# A nanobody against pyridoxamine 5'-phosphate oxidase

The target is pyridoxamine 5'-phosphate oxidase from Actinomycetes: MREREKFLAEPRIATLAVRREGDAGPFTVPIWYHYEPGGDPWIVTYQKSRKSRLIELAGRFTLMVERVEPTLRHVSVEGPAEREDATWEQLRGIATRYMGEEGGRRFVEENWSSPEGQVLYRLRPERWVGQDVGALPGMRVAR

The starting nanobody, numbered sequentially like the target, is: QVQLQESGGGLVQAGGSLRLSCAASGNTDGIDRVGWYRQAPGKEREFVAAILIDDTTKYADSVKGRFTISRDNAKNTVYLQMNSLKPEDTAVYYCASNQGIYWGQGTQVTVSS

Predicted structure:
């Protein structure tokens, strides 16, 4: 298993990046994602979200994940987006990934009324970028 | 990058009403859901109400029919109208975006009998 895939396999808060129209910089927001090594990462979002509109227009997106301990590291993956209908199994699965079994169940009850309100975007990896710069003792970042 | 600020808490007698506000600032374009939660001393934080980007609303059973969540997108503000308040509604009320990625600092609601 490649180190970049192992890093992405842990549930991390990703940065979603998507091209905006015109000459503006990219749209960026935090997002949950699903990933298992050997597969393609995917995200879910509300059908009416700005995330969904921009992904549909751009046809592709980037996910970047990072950590600061034990070493300063990031992995970015980018590629075409494939739209799919979300299923309850997928919605429950990603909620469990980030919240655990009980927390995920509560999350689903509190946040989703039906799979049809959601859309799933599968990222087909074309480009991977990543670096591990090692430990940086004394680095000050807000937590 | 999102900051949330609650306001509108206070002391009210049972049967009274309050309206809480949750003002969002910063990069709000990625907010798909705003929720209200509350925590009484010695108890776990519990879900109260949420409003989704498509204006769908969800409520905890304990507040249905008494509380109403709404949104003013022009002001990036979500409101919680709390009617028929009971002493058991006493808590610190928090707003949170996208299931708790960002939280406000909380506003105290105290309902006296």
């Amino acid at each position: 298993m490649r180190e970049r895939e192992k890093f992405l396999a842990e549930p991390r808060i990703a940065t979603l990046a998507v091209r905006r129209e015109g000459d503006a910089g990219p749209f960026t927001v935090p997002i949950w994602y699903h990933y298992e090594p050997g597969g393609d990462p995917w995200i879910v979002t509300y059908q009416k979200s700005r995330k969904s509109r921009l992904i549909e227009l751009a046809g592709r997106f980037t996910l970047m994940v990072e950590r600061v301990e034990p070493t300063l590291r990031h992995v970015s993956v980018e590629g075409p987006a494939e739209r799919e209908d979300a299923t309850w199994e997928q919605l429950r699965g990603i909620a469990t990934r980030y919240m655990g079994e009980e927390g995920g169940r509560r999350f689903v009850e509190e946040n989703w009324s039906s799979p049809e309100g959601q859309v799933l975007y599968r990222l087909r990896p074309e480009r991977w970028v990543g670096q591990d710069v090692g430990a940086l003792p004394g680095m000050r970042v807000a937590r | 990058q999102v900051q949330l600020q609650e306001s509108g808490g206070g002391l009210v007698q049972a049967g009274g009403s309050l309206r809480l506000s949750c003002a969002a600032s910063g990069n709000t374009d990625g907010i798909d859901r705003v929720g209200w939660y509350r925590q009484a001393p010695g108890k776990e934080r519990e879900f109260v109400a949420a409003i989704l980007i498509d204006d769908t609303t969800k409520y905890a059973d304990s507040v249905k029919g008494r509380f109403t969540i709404s949104r003013d997108n022009a002001k990036n503000t979500v409101y919680l109208q709390m009617n028929s308040l009971k002493p058991e509604d006493t808590a610190v009320y928090y707003c949170a975006s996208n299931q708790g990625i960002y939280w406000g600092q909380g506003t105290q609601v105290t309902v006296s009998s």

All structures and effects on binding described here are computed, not measured.

## The CDR3 loop

Is this binder improved by G100L? G100 has no side chain, and its contacts are uncertain because the starting design cannot be placed reliably on the target.

It appears so: predicted binding improves greatly. L100 rests against the target's M99 and F107, probably giving the loop a hydrophobic anchor that glycine could not supply. This variant becomes the best design so far.

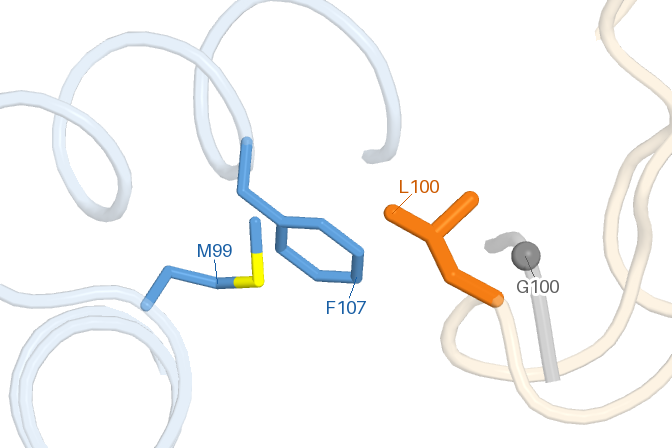
G100L beside target M99 and F107, with the old residue in gray, the new one in orange and target residues in blue. Dashes in these pictures mark polar contacts in a single prediction; the text counts only contacts that most of the models share.

Is binding lost with Q99L? The binder's Q99 lies against target W32 and hydrogen-bonds with it, including to its backbone.

Yes, predicted binding declines. Leucine touches target I31, W32 and F107, but the hydrogen bonds disappear, and the binder's L100 and I101 lose contact with M99 and W32, respectively. Hydrophobic contact seems a poor trade for the polar bonds that position this loop, so Q99 stays.

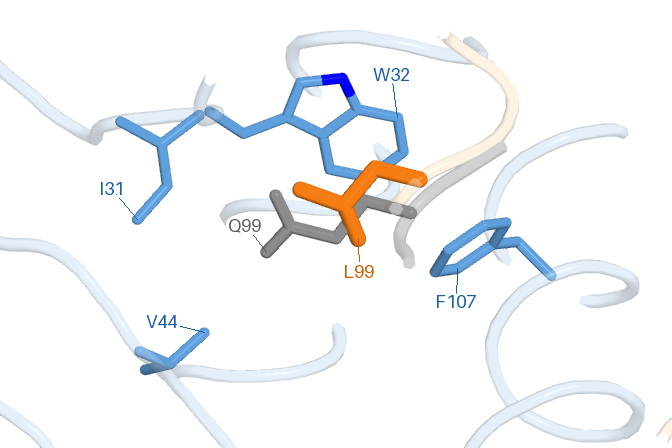
Q99L with target I31, W32, V44 and F107.

Consider L100W, which enlarges the side chain touching target M99 and F107. Does it raise, lower or preserve binding?

It lowers predicted binding. Tryptophan reaches the same partners, while the binder's L52 loses touch with target N111. The double ring may be too bulky to fit without shifting its neighbors, and leucine is retained.

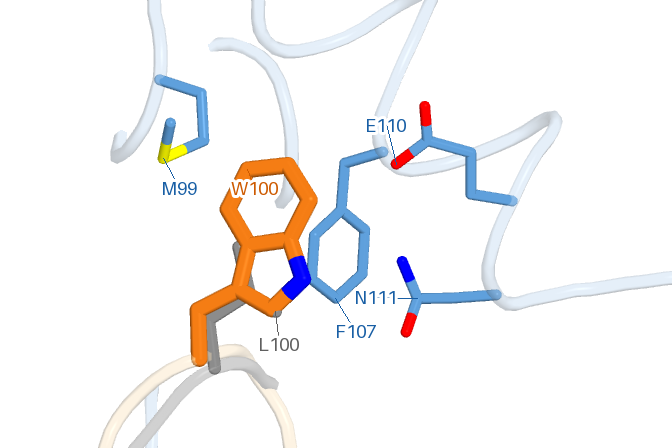
L100W with target M99, F107, E110 and N111.

## Side chains in CDR1 and CDR2

How does I31V compare with the best design so far? The binder's I31, in CDR1, makes no consistent contact with the target.

The two probably match. Valine also stays clear of the target, so trimming a methyl group here likely matters little. The substitution is not kept.

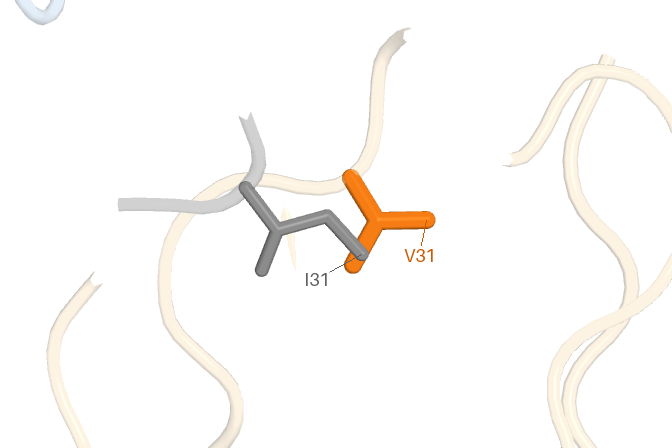
I31V, with no target residue near enough to draw.

Does I53L improve the binder? I53, in CDR2, leans on target Y46.

It appears not; predicted binding hardly changes. Leucine holds on to Y46 and also reaches target S49. Either branched hydrocarbon seems to suit the aromatic ring, and I53 remains.

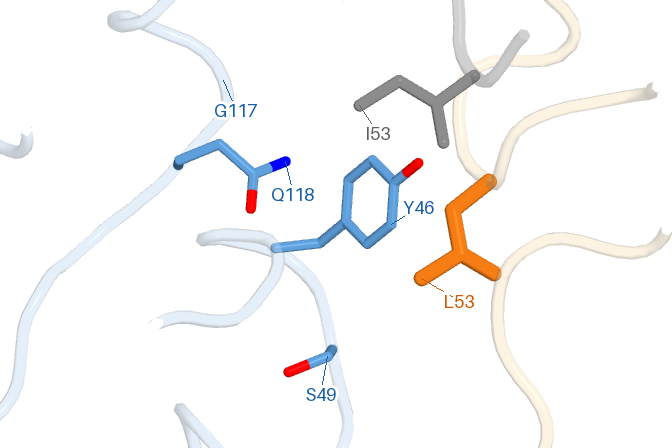
I53L with target Y46, S49, G117 and Q118.

Is binding lost with R33Y? The CDR1 residue R33 sits against target N111 and hydrogen-bonds to it.

No, it is predicted to be preserved. Tyrosine reproduces both interactions, suggesting that reach and hydrogen bonding matter more here than positive charge. With no clear gain, R33 stays.

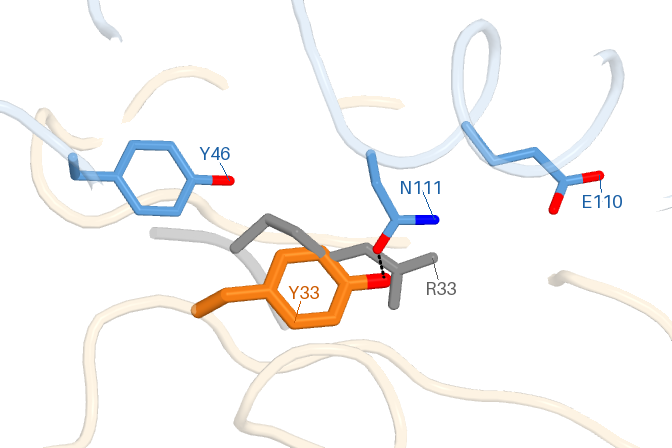
R33Y with target Y46, E110 and N111.

## The flanks of CDR3, and CDR1

Consider Y102L, which removes a CDR3 ring lying against target P30. Does binding rise, fall or hold?

In the prediction, it holds. Leucine finds no lasting partner, which implies that the contact with P30 contributes little. The variant is set aside.

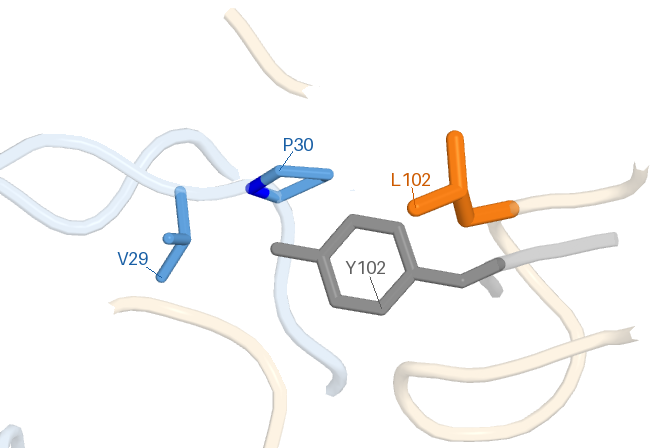
Y102L with target V29 and P30.

How does N98A fare against the best design so far? N98, at the start of CDR3, only grazes target K51.

It probably performs about equally. Alanine gives up that faint contact, apparently too marginal to be missed. N98 is left in place.

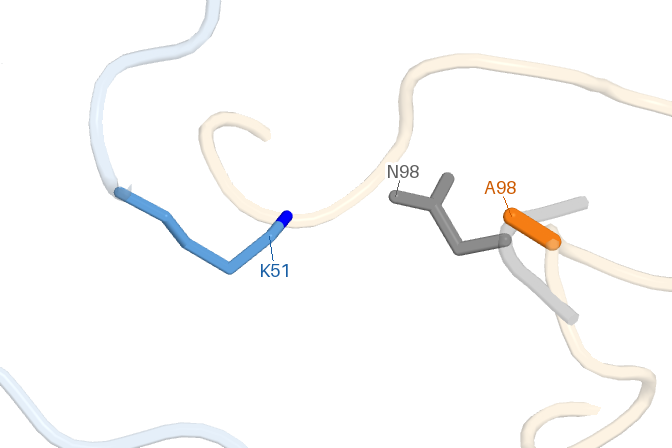
N98A with target K51.

Is the binder improved by I31Y, which puts a large ring where isoleucine has no regular target partner?

It appears not; modelled binding is about the same. Tyrosine makes no stable contact either. Nearby, the binder's N27 meets target F27, and its D29 hydrogen-bonds to the backbone of R50 and K51, but these additions bring no evident benefit. I31 stays.

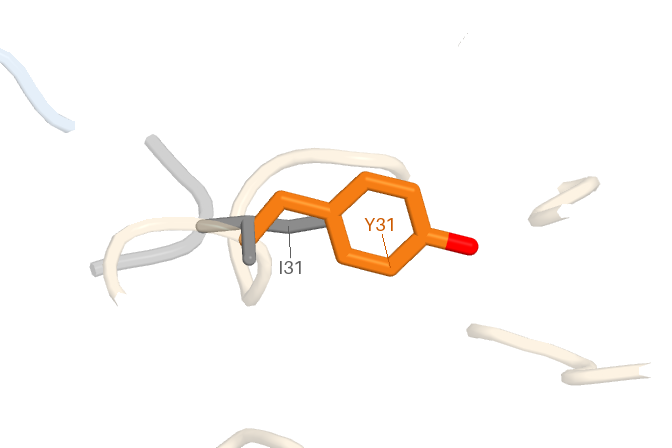
I31Y, with no target residue within drawing range.

Is binding lost with Y102N, which swaps the ring beside target P30 for a small amide?

No, predicted binding increases. Asparagine merely brushes P30, while the binder's I53 gains contact with target K48. Removing the ring cannot be the whole reason, since leucine gave no gain. A small polar residue may suit this edge better, though the contacts do not settle it. Y102N joins G100L in the best design so far.

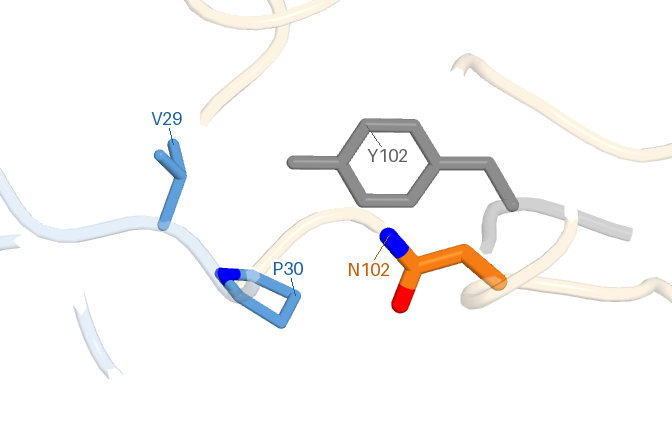
Y102N with target V29 and P30.

## The acidic residues of CDR1

Consider D32T. The binder's D32 forms a salt bridge with target K51, hydrogen-bonds to T45 and touches Y46. What happens to binding?

It is predicted to fall. Threonine keeps only Y46, and the binder's I53 slips away from target K48. The carboxylate probably matters because it can pair with lysine and accept a hydrogen bond at once. D32 is retained.

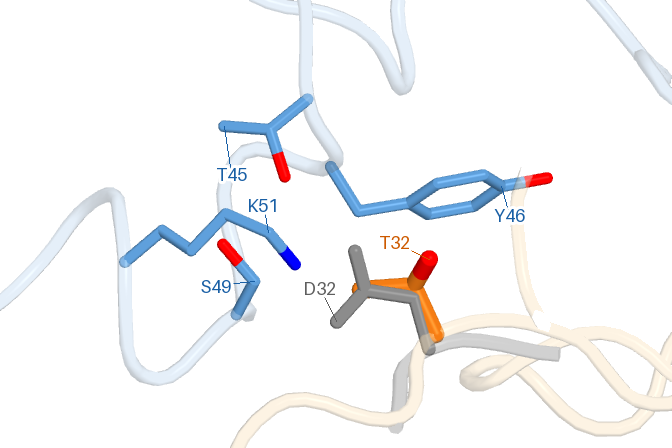
D32T with target T45, Y46, S49 and K51.

How does D29E compare with the best design so far? The binder's D29 lies against target R50.

It probably comes out level. The longer glutamate forms salt bridges with target R20 and R50 and touches F27. Competition from water and the cost of ordering flexible side chains may offset these gains. D29 stays.

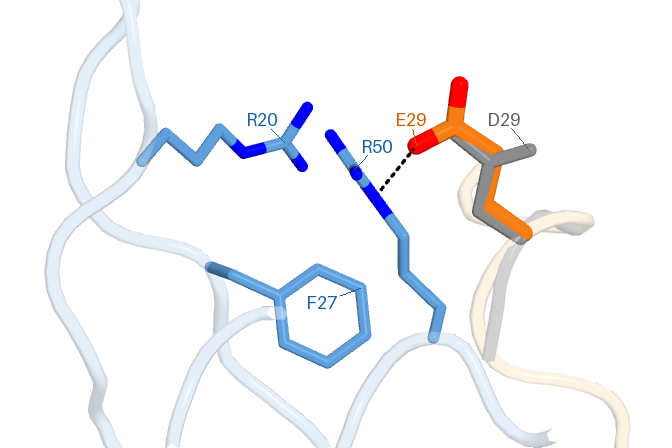
D29E with target R20, F27 and R50.

## Hydrophobic positions in CDR3 and CDR2

Does I101Y improve the binder? I101, in CDR3, nestles among target I13, P30, I31 and W32.

It appears not; predicted binding worsens. Tyrosine retains only P30. The long, flat ring presumably cannot enter the hydrophobic hollow that compact isoleucine fills, so I101 remains.

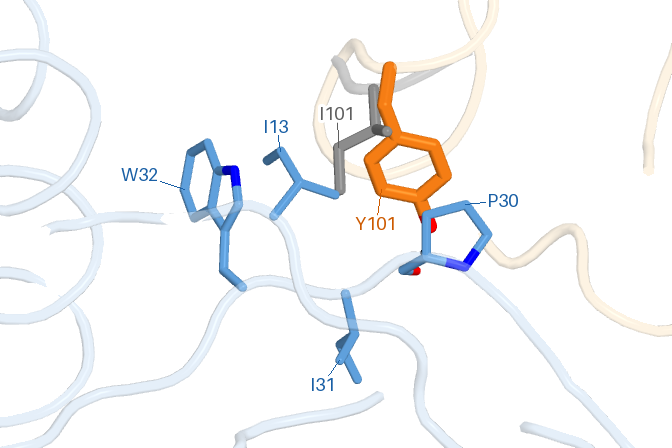
I101Y with target I13, P30, I31 and W32.

Is binding lost with L52A? By now, the CDR2 residue L52 only skims target Y46, N111 and S113.

No, the prediction shows a gain. Alanine settles against Y46, as does the binder's D54, while its R33 rests on target N111 and adds a hydrogen bond to the backbone of E110. Leucine may have been holding the surfaces apart. L52A is carried forward.

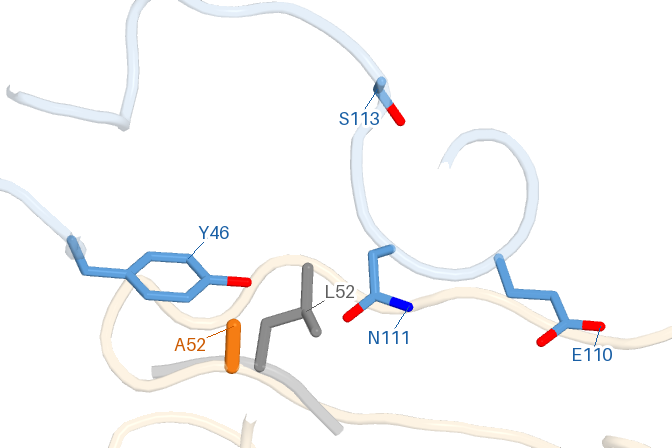
L52A with target Y46, E110, N111 and S113.

Consider L100F, which offers target M99 and F107 a benzene ring in place of leucine. Does it raise, lower or preserve binding?

It preserves predicted binding. Phenylalanine keeps both partners, although the binder's I101 loses target I31. The site seems to accept a single ring more readily than tryptophan's larger one, but without reward, so L100 stays.

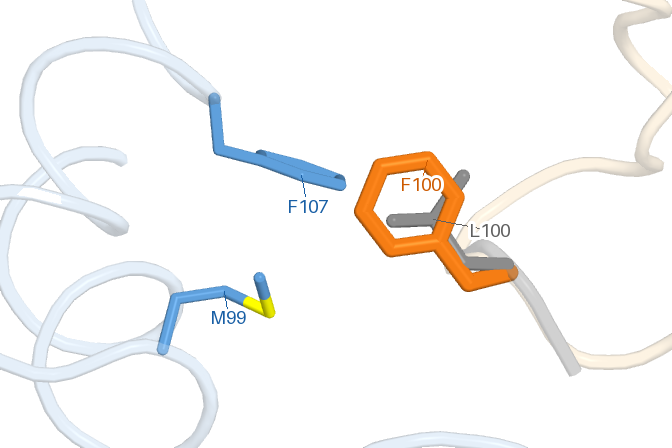
L100F with target M99 and F107.

## The whole interface

The best design overall combines L52A, G100L and Y102N. It has a confidently modelled interface and is predicted to bind far better than the start: QVQLQESGGGLVQAGGSLRLSCAASGNTDGIDRVGWYRQAPGKEREFVAAIAIDDTTKYADSVKGRFTISRDNAKNTVYLQMNSLKPEDTAVYYCASNQLINWGQGTQVTVSS

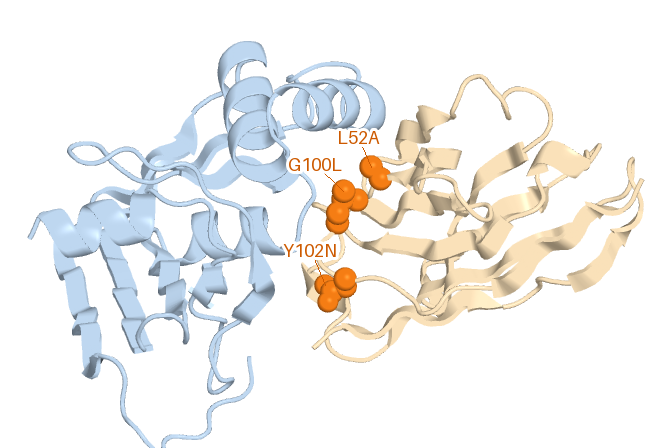
The final complex, with the target in pale blue, the binder in pale orange and side chains that differ from the start as orange spheres.

The predictions favor a CDR3 with leucine or phenylalanine at 100 against target M99 and F107, compact isoleucine at 101 among I13, P30, I31 and W32, and glutamine at 99 bonding to the backbone of W32. In CDR1, they favor aspartate at 32 for target T45 and K51, and a long hydrogen-bonding side chain at 33 for N111. In CDR2, small alanine at 52 and a branched hydrophobic residue at 53 suit target Y46. At binder position 102, asparagine does better than tyrosine or leucine.

The predictions argue against glycine or tryptophan at 100, tyrosine at 101, leucine at 52, and giving up the polar bonds of Q99 or D32. The substitutions tried at binder positions 29, 31 and 98 make little difference, even when they add contacts.